Researcher: A loop tyrosine stands out in this site on the tRNA threonylcarbamoyladenosine biosynthesis protein TsaE from Myxococcota.

The target sequence is: MSFELDADLDEAQLRAWARTLGGQLRGGDVLLLRGAMGTGKTTFTRALAEGLGVARPERVCSPTYTICMVHRAAPEGLGLVHVDLFRLGEQQGPLSDGALGGAFEALGLEHDELPGPGRVLVVEWSELWAEPPAEHLSIEVERVSGSEHTRRVRVTGQGPRWQASAAPISEKIQ

The starting minibinder, 79 residues long, is: MDLDEFMEYLEDAADDDDYEGFIDVFPTENGSYFVVFSFSPDDDDDEERFLAYVPEDDPDAERLLEFLRELLRRRRRRR

Here is the predicted structure of the unmutated complex.
């Protein structure tokens, strides 16, 4: 699956793409979501959680009052650390790593880099994070003028994780 | 989600009889605090966790904390 996208999608197409993407992710992956309130970021994240193999993907919801929700993995799946920076940024302005470090420490997340090896990190309102992880998939969701049901979705990868890899030689032999 | 939606979410999650839960409160340097509510299945070390940021002057702080205490007390009786 190509990780880069620039397309207009309806809701069903967005959910389908999100599920497929979730099946391609690895532990430690970071996704940064941007877009105004009500553009479908949480709908995307719930579908992503289905593809990841989160145990209870129906429990994914906007963490607006909460700033972080940690969802456990089903067997053979990946967990999800789902963050929404809006409420914290509203109170403190642009967020440094120090401002966020206390929150993650309170959650008992290990010393390893967030999200850790068995989980994926999804951050809503990521533009409020002053120095986000350099290696990430950036996902922007916007309304399309004149269309209630369509979203402009732009996806770009940063860092070597998100570059296409050559097909394995074993696939060609088999 | 707003506070009422969050409380409904937590109540729905807590109705699962296999879950064990607790609450922790962590003050910050500016008079605000984090409230962590977590629960996990009996046979699983992994936890689902929720963190709320409660500013110093949050008018809902007392209501949230009372709700969390009641929720955890009911869960303890079911274990």
């Amino acid at each position: 699956m190509s990780f880069e996208l620039d397309a207009d999608l309806d809701e069903a197409q967005l959910r389908a793409w999100a599920r497929t993407l979730g099946g391609q992710l690895r532990g430690g992956d970071v996704l940064l979501l941007r877009g105004a309130m009500g553009t479908g970021k949480t709908t995307f994240t719930r579908a992503l959680a289905e593809g990841l193999g989160v145990a209870r993907p129906e429990r994914v919801c906007s963490p607006t009052y909460t700033i972080c929700m940690v969802h456990r993995a089903a067997p053979e799946g990946l967990g999800l650390v789902h963050v929404d920076l809006f409420r914290l940024g509203e109170q403190q302005g642009p967020l440094s790593d120090g401002a966020l470090g206390g929150a993650f420490e309170a959650l008992g997340l290990e010393h390893d880099e967030l999200p850790g090896p068995g989980r994926v990190l999804v951050v809503e309102w990521s533009e409020l994070w002053a120095e986000p992880p350099a290696e990430h998939l950036s996902i922007e969701v916007e309304r399309v003028s004149g269309s209630e049901h369509t979203r402009r979705v732009r996806v770009t990868g940063q860092g070597p994780r998100w570059q296409a890899s050559a097909a394995p030689i074993s696939e060609k032999i088999q | 989600m707003d506070l009422d939606e969050f409380m409904e979410y937590l109540e729905d999650a807590a109705d699962d009889d296999d879950y064990e839960g607790f609450i922790d409160v962590f003050p910050t340097e500016n008079g605000s605090y984090f409230v962590v509510f977590s629960f996990s299945p009996d046979d699983d070390d992994d936890e689902e966790r929720f963190l709320a940021y409660v500013p110093e002057d949050d008018p809902d702080a007392e209501r949230l904390l009372e709700f969390l205490r009641e929720l955890l007390r009911r869960r303890r009786r079911r274990r």

How do they meet?

Modeller: That tyrosine, Tyr65, touches both the first and second helices of the binder, whose third strand pairs with target residues Ile67 to Val70. All structures and binding effects here are computed predictions, not experimental measurements.

Researcher: What does L51M do in that third strand?

Modeller: Predicted binding is about unchanged, so leucine stays. Methionine keeps the backbone hydrogen bonds to target Ile67 and Cys68 and rests against the same Ile67, Ala103 and Leu107. This hydrophobic patch seems to accept either side chain.

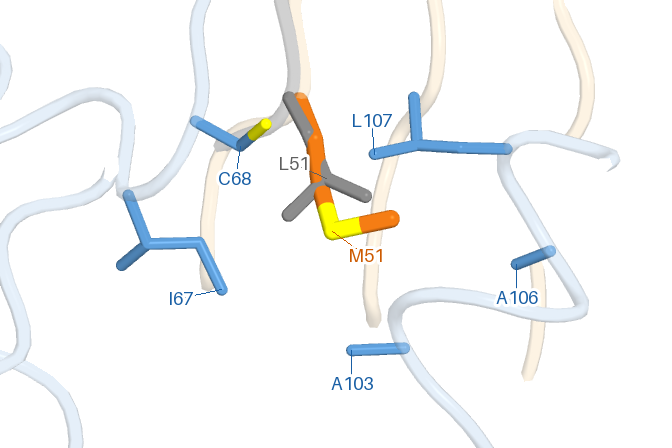
L51M, with the old side chain gray, the new one orange, and target residues including Ile67, Ala103 and Leu107 blue. Throughout, dashed lines are the polar contacts of just the one model drawn; some don't hold up in repeat predictions, and the text doesn't count them.

Researcher: And Y53F, further along the strand?

Modeller: This mutant is predicted to bind about as well, and the starting design remains the incumbent. The hydrogen bond to target Gln92 goes, but the ring still meets Ile67, Leu88 and Gln91, suggesting the hydroxyl is dispensable.

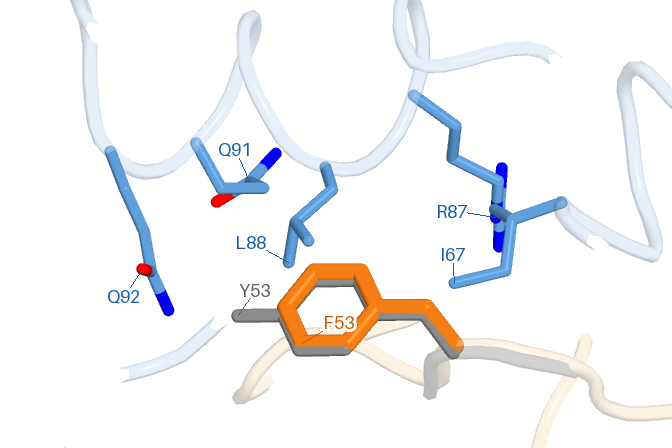
Y53F beside target Ile67, Leu88, Gln91 and Gln92.

Researcher: What about A52I, between those positions?

Modeller: It is predicted to bind better and becomes the incumbent. Alanine reaches only target Tyr65, whereas isoleucine also reaches Thr66. The larger, branched side chain probably fills space against that loop.

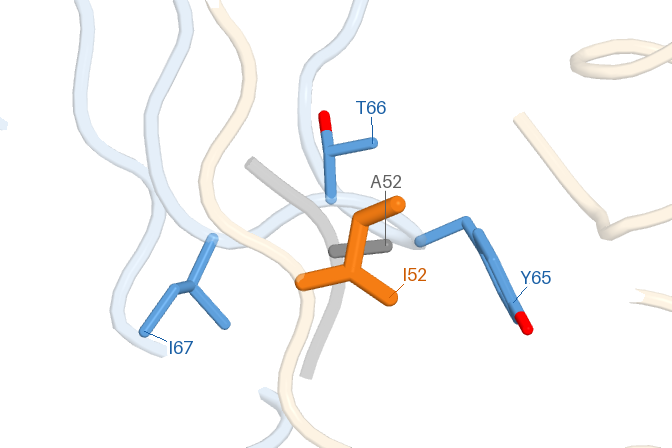
A52I with target Tyr65, Thr66 and Ile67.

Researcher: How does D12N/Y53R/P55H compare with that?

Modeller: Predicted binding is far worse, so it is dropped. Arg53 keeps target Ile67 and Leu88 but loses Arg87, Gln91 and Pro94, and His55 gives up proline's loop contact with target Gln91. Binder position 12 is peripheral either way. Losing the aromatic ring may matter, but no substitution is isolated.

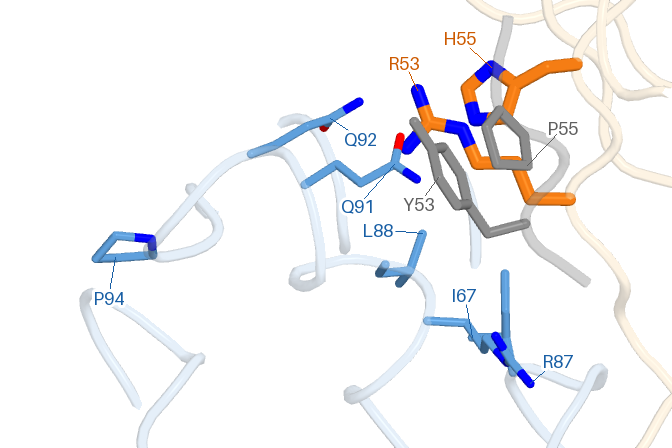
Y53R and P55H near target Ile67, Leu88, Gln91 and Pro94.

Researcher: What happens with F6H/R49Q/P55T?

Modeller: The mutant is predicted to bind worse, and the incumbent stands. In the binder's first helix, His6 retains target Tyr65 but loses Thr66. Gln49 keeps the strand pairing without arginine's hydrogen bonds to the target backbone at Ala106 and Leu107, while Thr55 still touches target Gln91. Their separate costs are unclear.

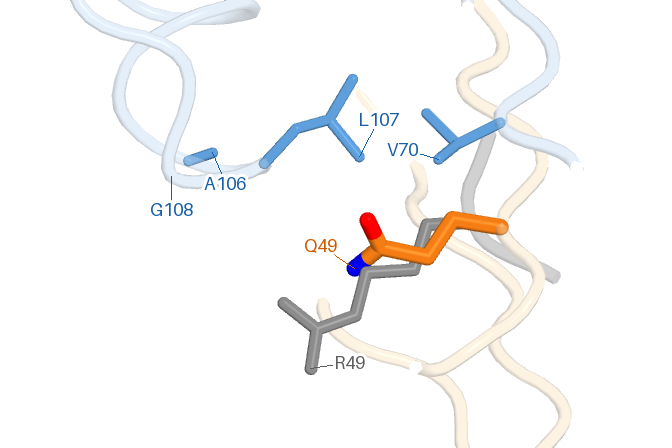
R49Q with target Val70, Ala106 and Leu107.

Researcher: And F6Y alone?

Modeller: It is predicted to bind worse, so Phe6 stays. Tyrosine preserves contact with target Tyr65 and Thr66 and adds a hydrogen bond to Thr66, while binder Met1 loses its backbone bond to Tyr65. Perhaps accommodating a polar hydroxyl costs more than the new bond returns.

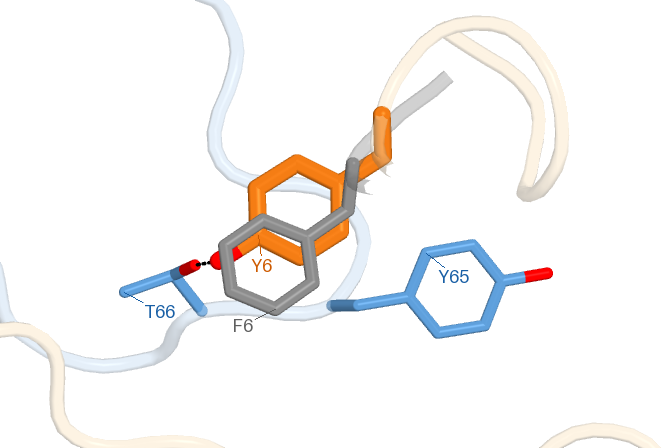
F6Y against target Tyr65 and Thr66.

Researcher: What does E48L/Y53E give?

Modeller: Far worse predicted binding, and it is discarded. No reliable bound arrangement emerges, so the new contacts are unknown. The binder gives up Glu48, a loop residue that forms a salt bridge with target Arg59, and swaps the ring beside target Ile67 and Leu88 for a charge. Either could hurt.

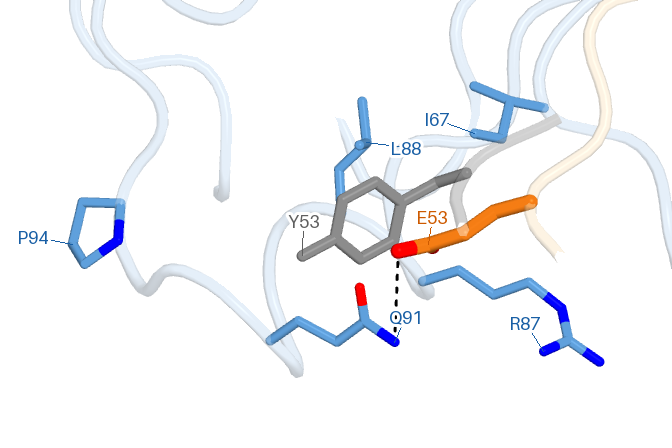
Y53E with target Ile67, Arg87, Leu88 and Gln91.

Researcher: How about E47A/R49K, where the loop enters the third strand?

Modeller: This pair is predicted to bind better and is carried forward. Position 47 only grazes the target before and after. Lys49 loses arginine's bonds to the backbone of target Ala106 and Leu107, but keeps the strand pairing and lies against Val70 as well as Leu107. Binder Asp44 gains a salt bridge to target Arg72, and Asp45 a backbone hydrogen bond to target Arg119, so the loop may settle more favorably.

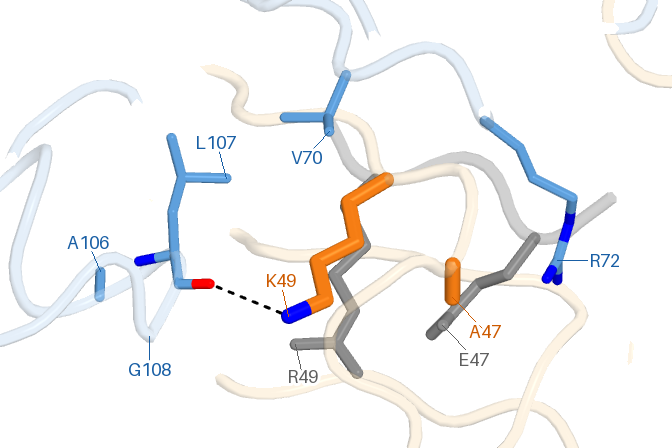
E47A and R49K near target Val70, Arg72 and Leu107.

Researcher: What about L3F/A13F in the first helix?

Modeller: Binding is predicted to be worse, so neither is kept. Phe3 meets target Tyr65 as leucine does, and Phe13 leans on target Arg59, which alanine hardly reaches. Binder Asp44 loses its salt bridge, but Glu48 gains one. The contacts offer no clear explanation.

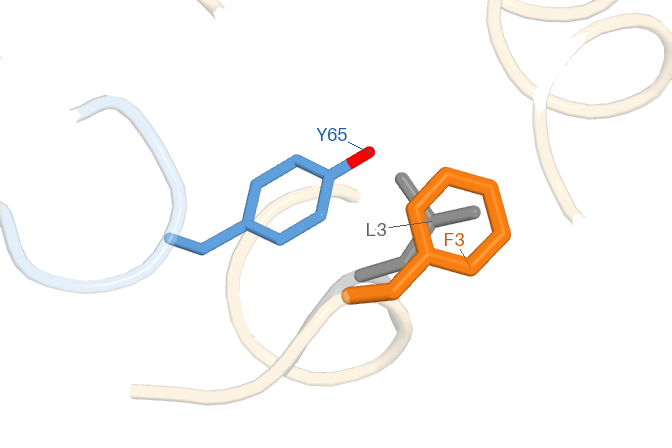
L3F beside target Tyr65.

Researcher: How does F6Y fare on this incumbent?

Modeller: Again it is predicted to bind worse and is set aside. The hydrogen bond to target Thr66 appears, but the ring loses target Met69, and binder Ile52 loses Thr66. The hydroxyl seems to disturb the surrounding packing.

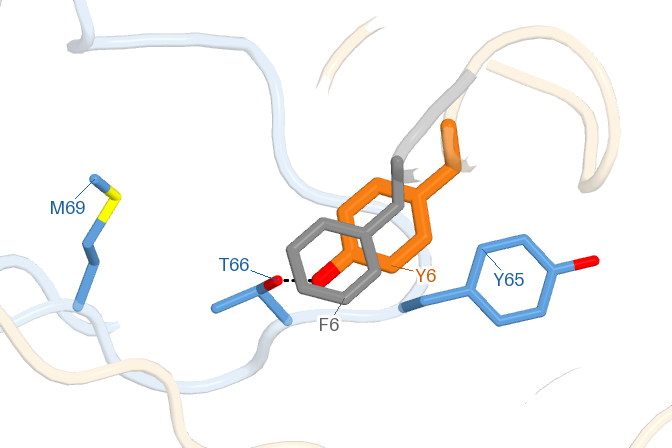
F6Y with target Tyr65, Thr66 and Met69.

Researcher: And D18E/E48D/Y53F?

Modeller: Better binding is predicted, making this the incumbent. Where Glu48 only brushes the target, the shorter Asp48 forms a salt bridge with target Arg72 and a hydrogen bond to its backbone, although binder Asp44 loses its bridge. Phe53 keeps tyrosine's contacts, and loop position 18 has no lasting ones. Since Y53F alone is neutral on the starting design, Asp48 is the likeliest contributor, though it is not isolated.

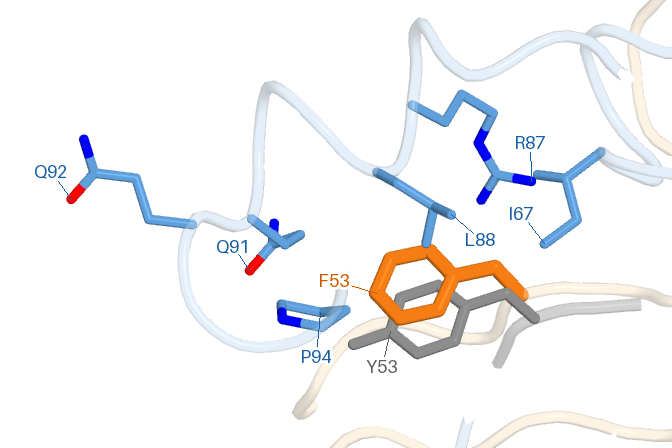
Y53F among target Ile67, Arg87, Leu88 and Gln91.

Researcher: What follows from F6Y/F50M?

Modeller: It is predicted to bind far worse and is rejected. Tyr6 hydrogen-bonds to target Thr66 but stops packing against Thr66 and Met69, while Met50, in the third strand, still touches Met69. The binder shifts, and its Phe26 leaves target Gly102 and Ala103. F50M may compound the cost of F6Y.

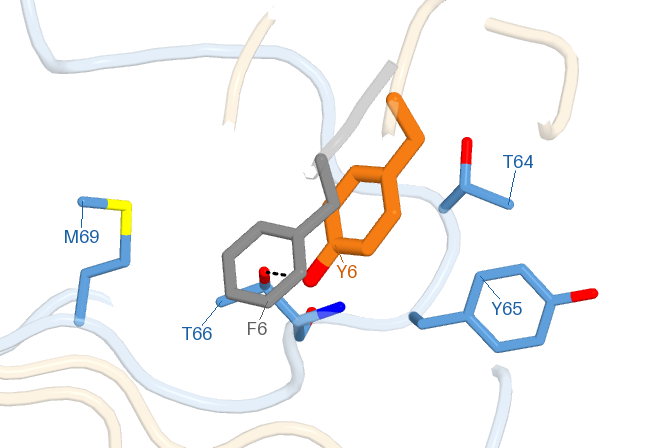
F6Y near target Thr64, Tyr65, Thr66 and Met69.

Researcher: What about Y9F/F39E?

Modeller: The prediction is far worse binding, leaving the incumbent in place. In the first helix, Phe9 loses tyrosine's hydrogen bond to the target Arg59 backbone and its contact with Cys61. Loop position 39, previously unengaged, gains salt bridges to target Arg59 and Arg72. The lost hydroxyl may outweigh these, although Glu39 could itself be harmful.

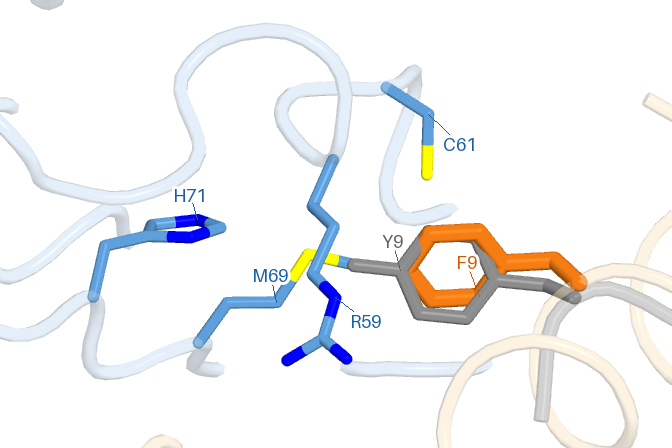
Y9F with target Arg59, Cys61 and Met69.

Researcher: And L3F/E56K?

Modeller: Predicted binding barely moves, so the incumbent remains. Either side chain at binder position 3 sits against target Tyr65, and neither at loop position 56 engages the target consistently. Both positions appear tolerant of these substitutions.

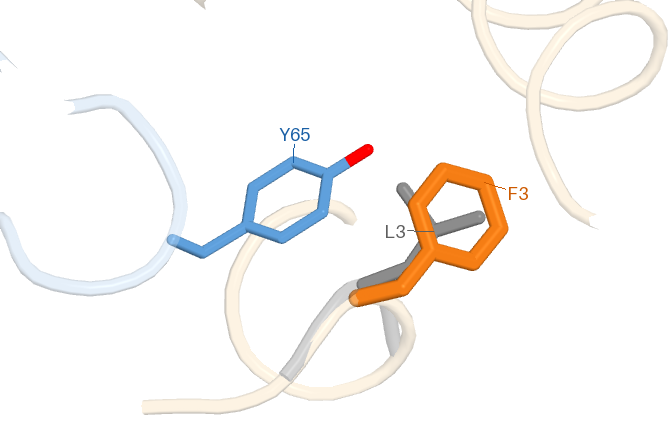
L3F next to target Tyr65.

Researcher: What does A13F/F50M do?

Modeller: This mutant is predicted to bind far worse and is not adopted. Phe13 gains contact with target Arg59, and Met50 reaches target Thr66 as well as Met69, while binder Phe6 loses those two. Methionine may unsettle the packing around Phe6, but neither substitution appears alone.

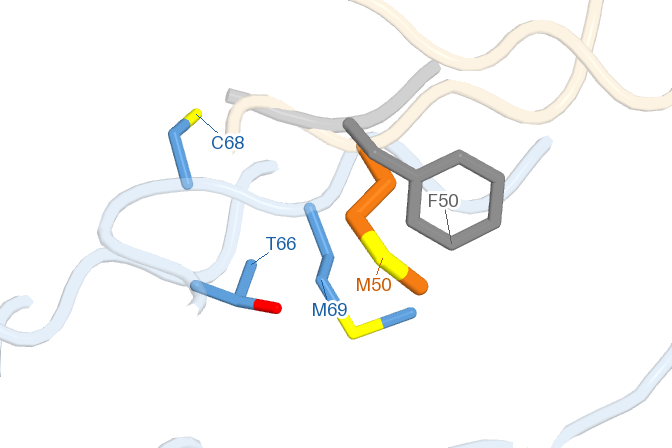
F50M with target Thr66, Cys68 and Met69.

Researcher: Which design is best overall?

Modeller: The one carrying D18E/E47A/E48D/R49K/A52I/Y53F, which is predicted to bind far better than the start, with a confidently modelled interface.

Its sequence is: MDLDEFMEYLEDAADDDEYEGFIDVFPTENGSYFVVFSFSPDDDDDADKFLIFVPEDDPDAERLLEFLRELLRRRRRRR

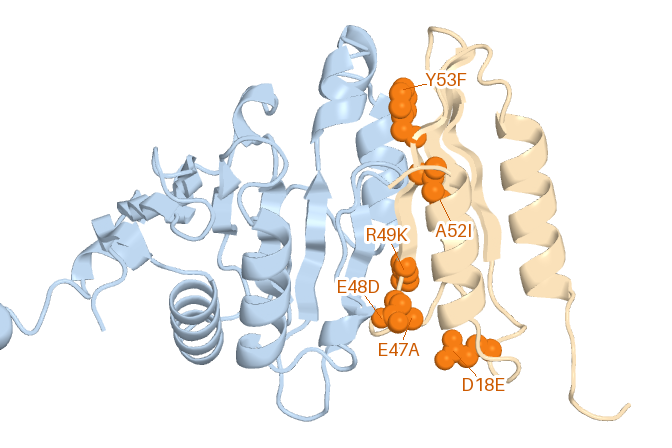
The final complex, with the target pale blue, the binder pale orange and side chains that differ from the start as orange spheres.

Researcher: What does this target want from a binder?

Modeller: The predictions favor a strand at binder positions 49 to 53 that pairs with the target backbone and presents mostly hydrophobic side chains. That means isoleucine at 52 against target Tyr65 and Thr66, leucine or methionine at 51, and an aromatic ring at 53. Alongside, binder Phe26, Phe34 and Val36 cover the target's helical surface around Ala103.

They also favor keeping binder Phe6 and Phe50 against target Met69, and Tyr9 bonded to the target Arg59 backbone. Lysine at 49 and a short acidic side chain at 48, facing target Arg72, look useful, though the evidence at 9, 48, 49 and 50 comes from combined substitutions.

The predictions disfavor tyrosine at 6 and, less directly, a charge at 53, methionine at 50 or phenylalanine at 13. Extra hydrogen bonds and salt bridges do not reliably make up for disturbed packing.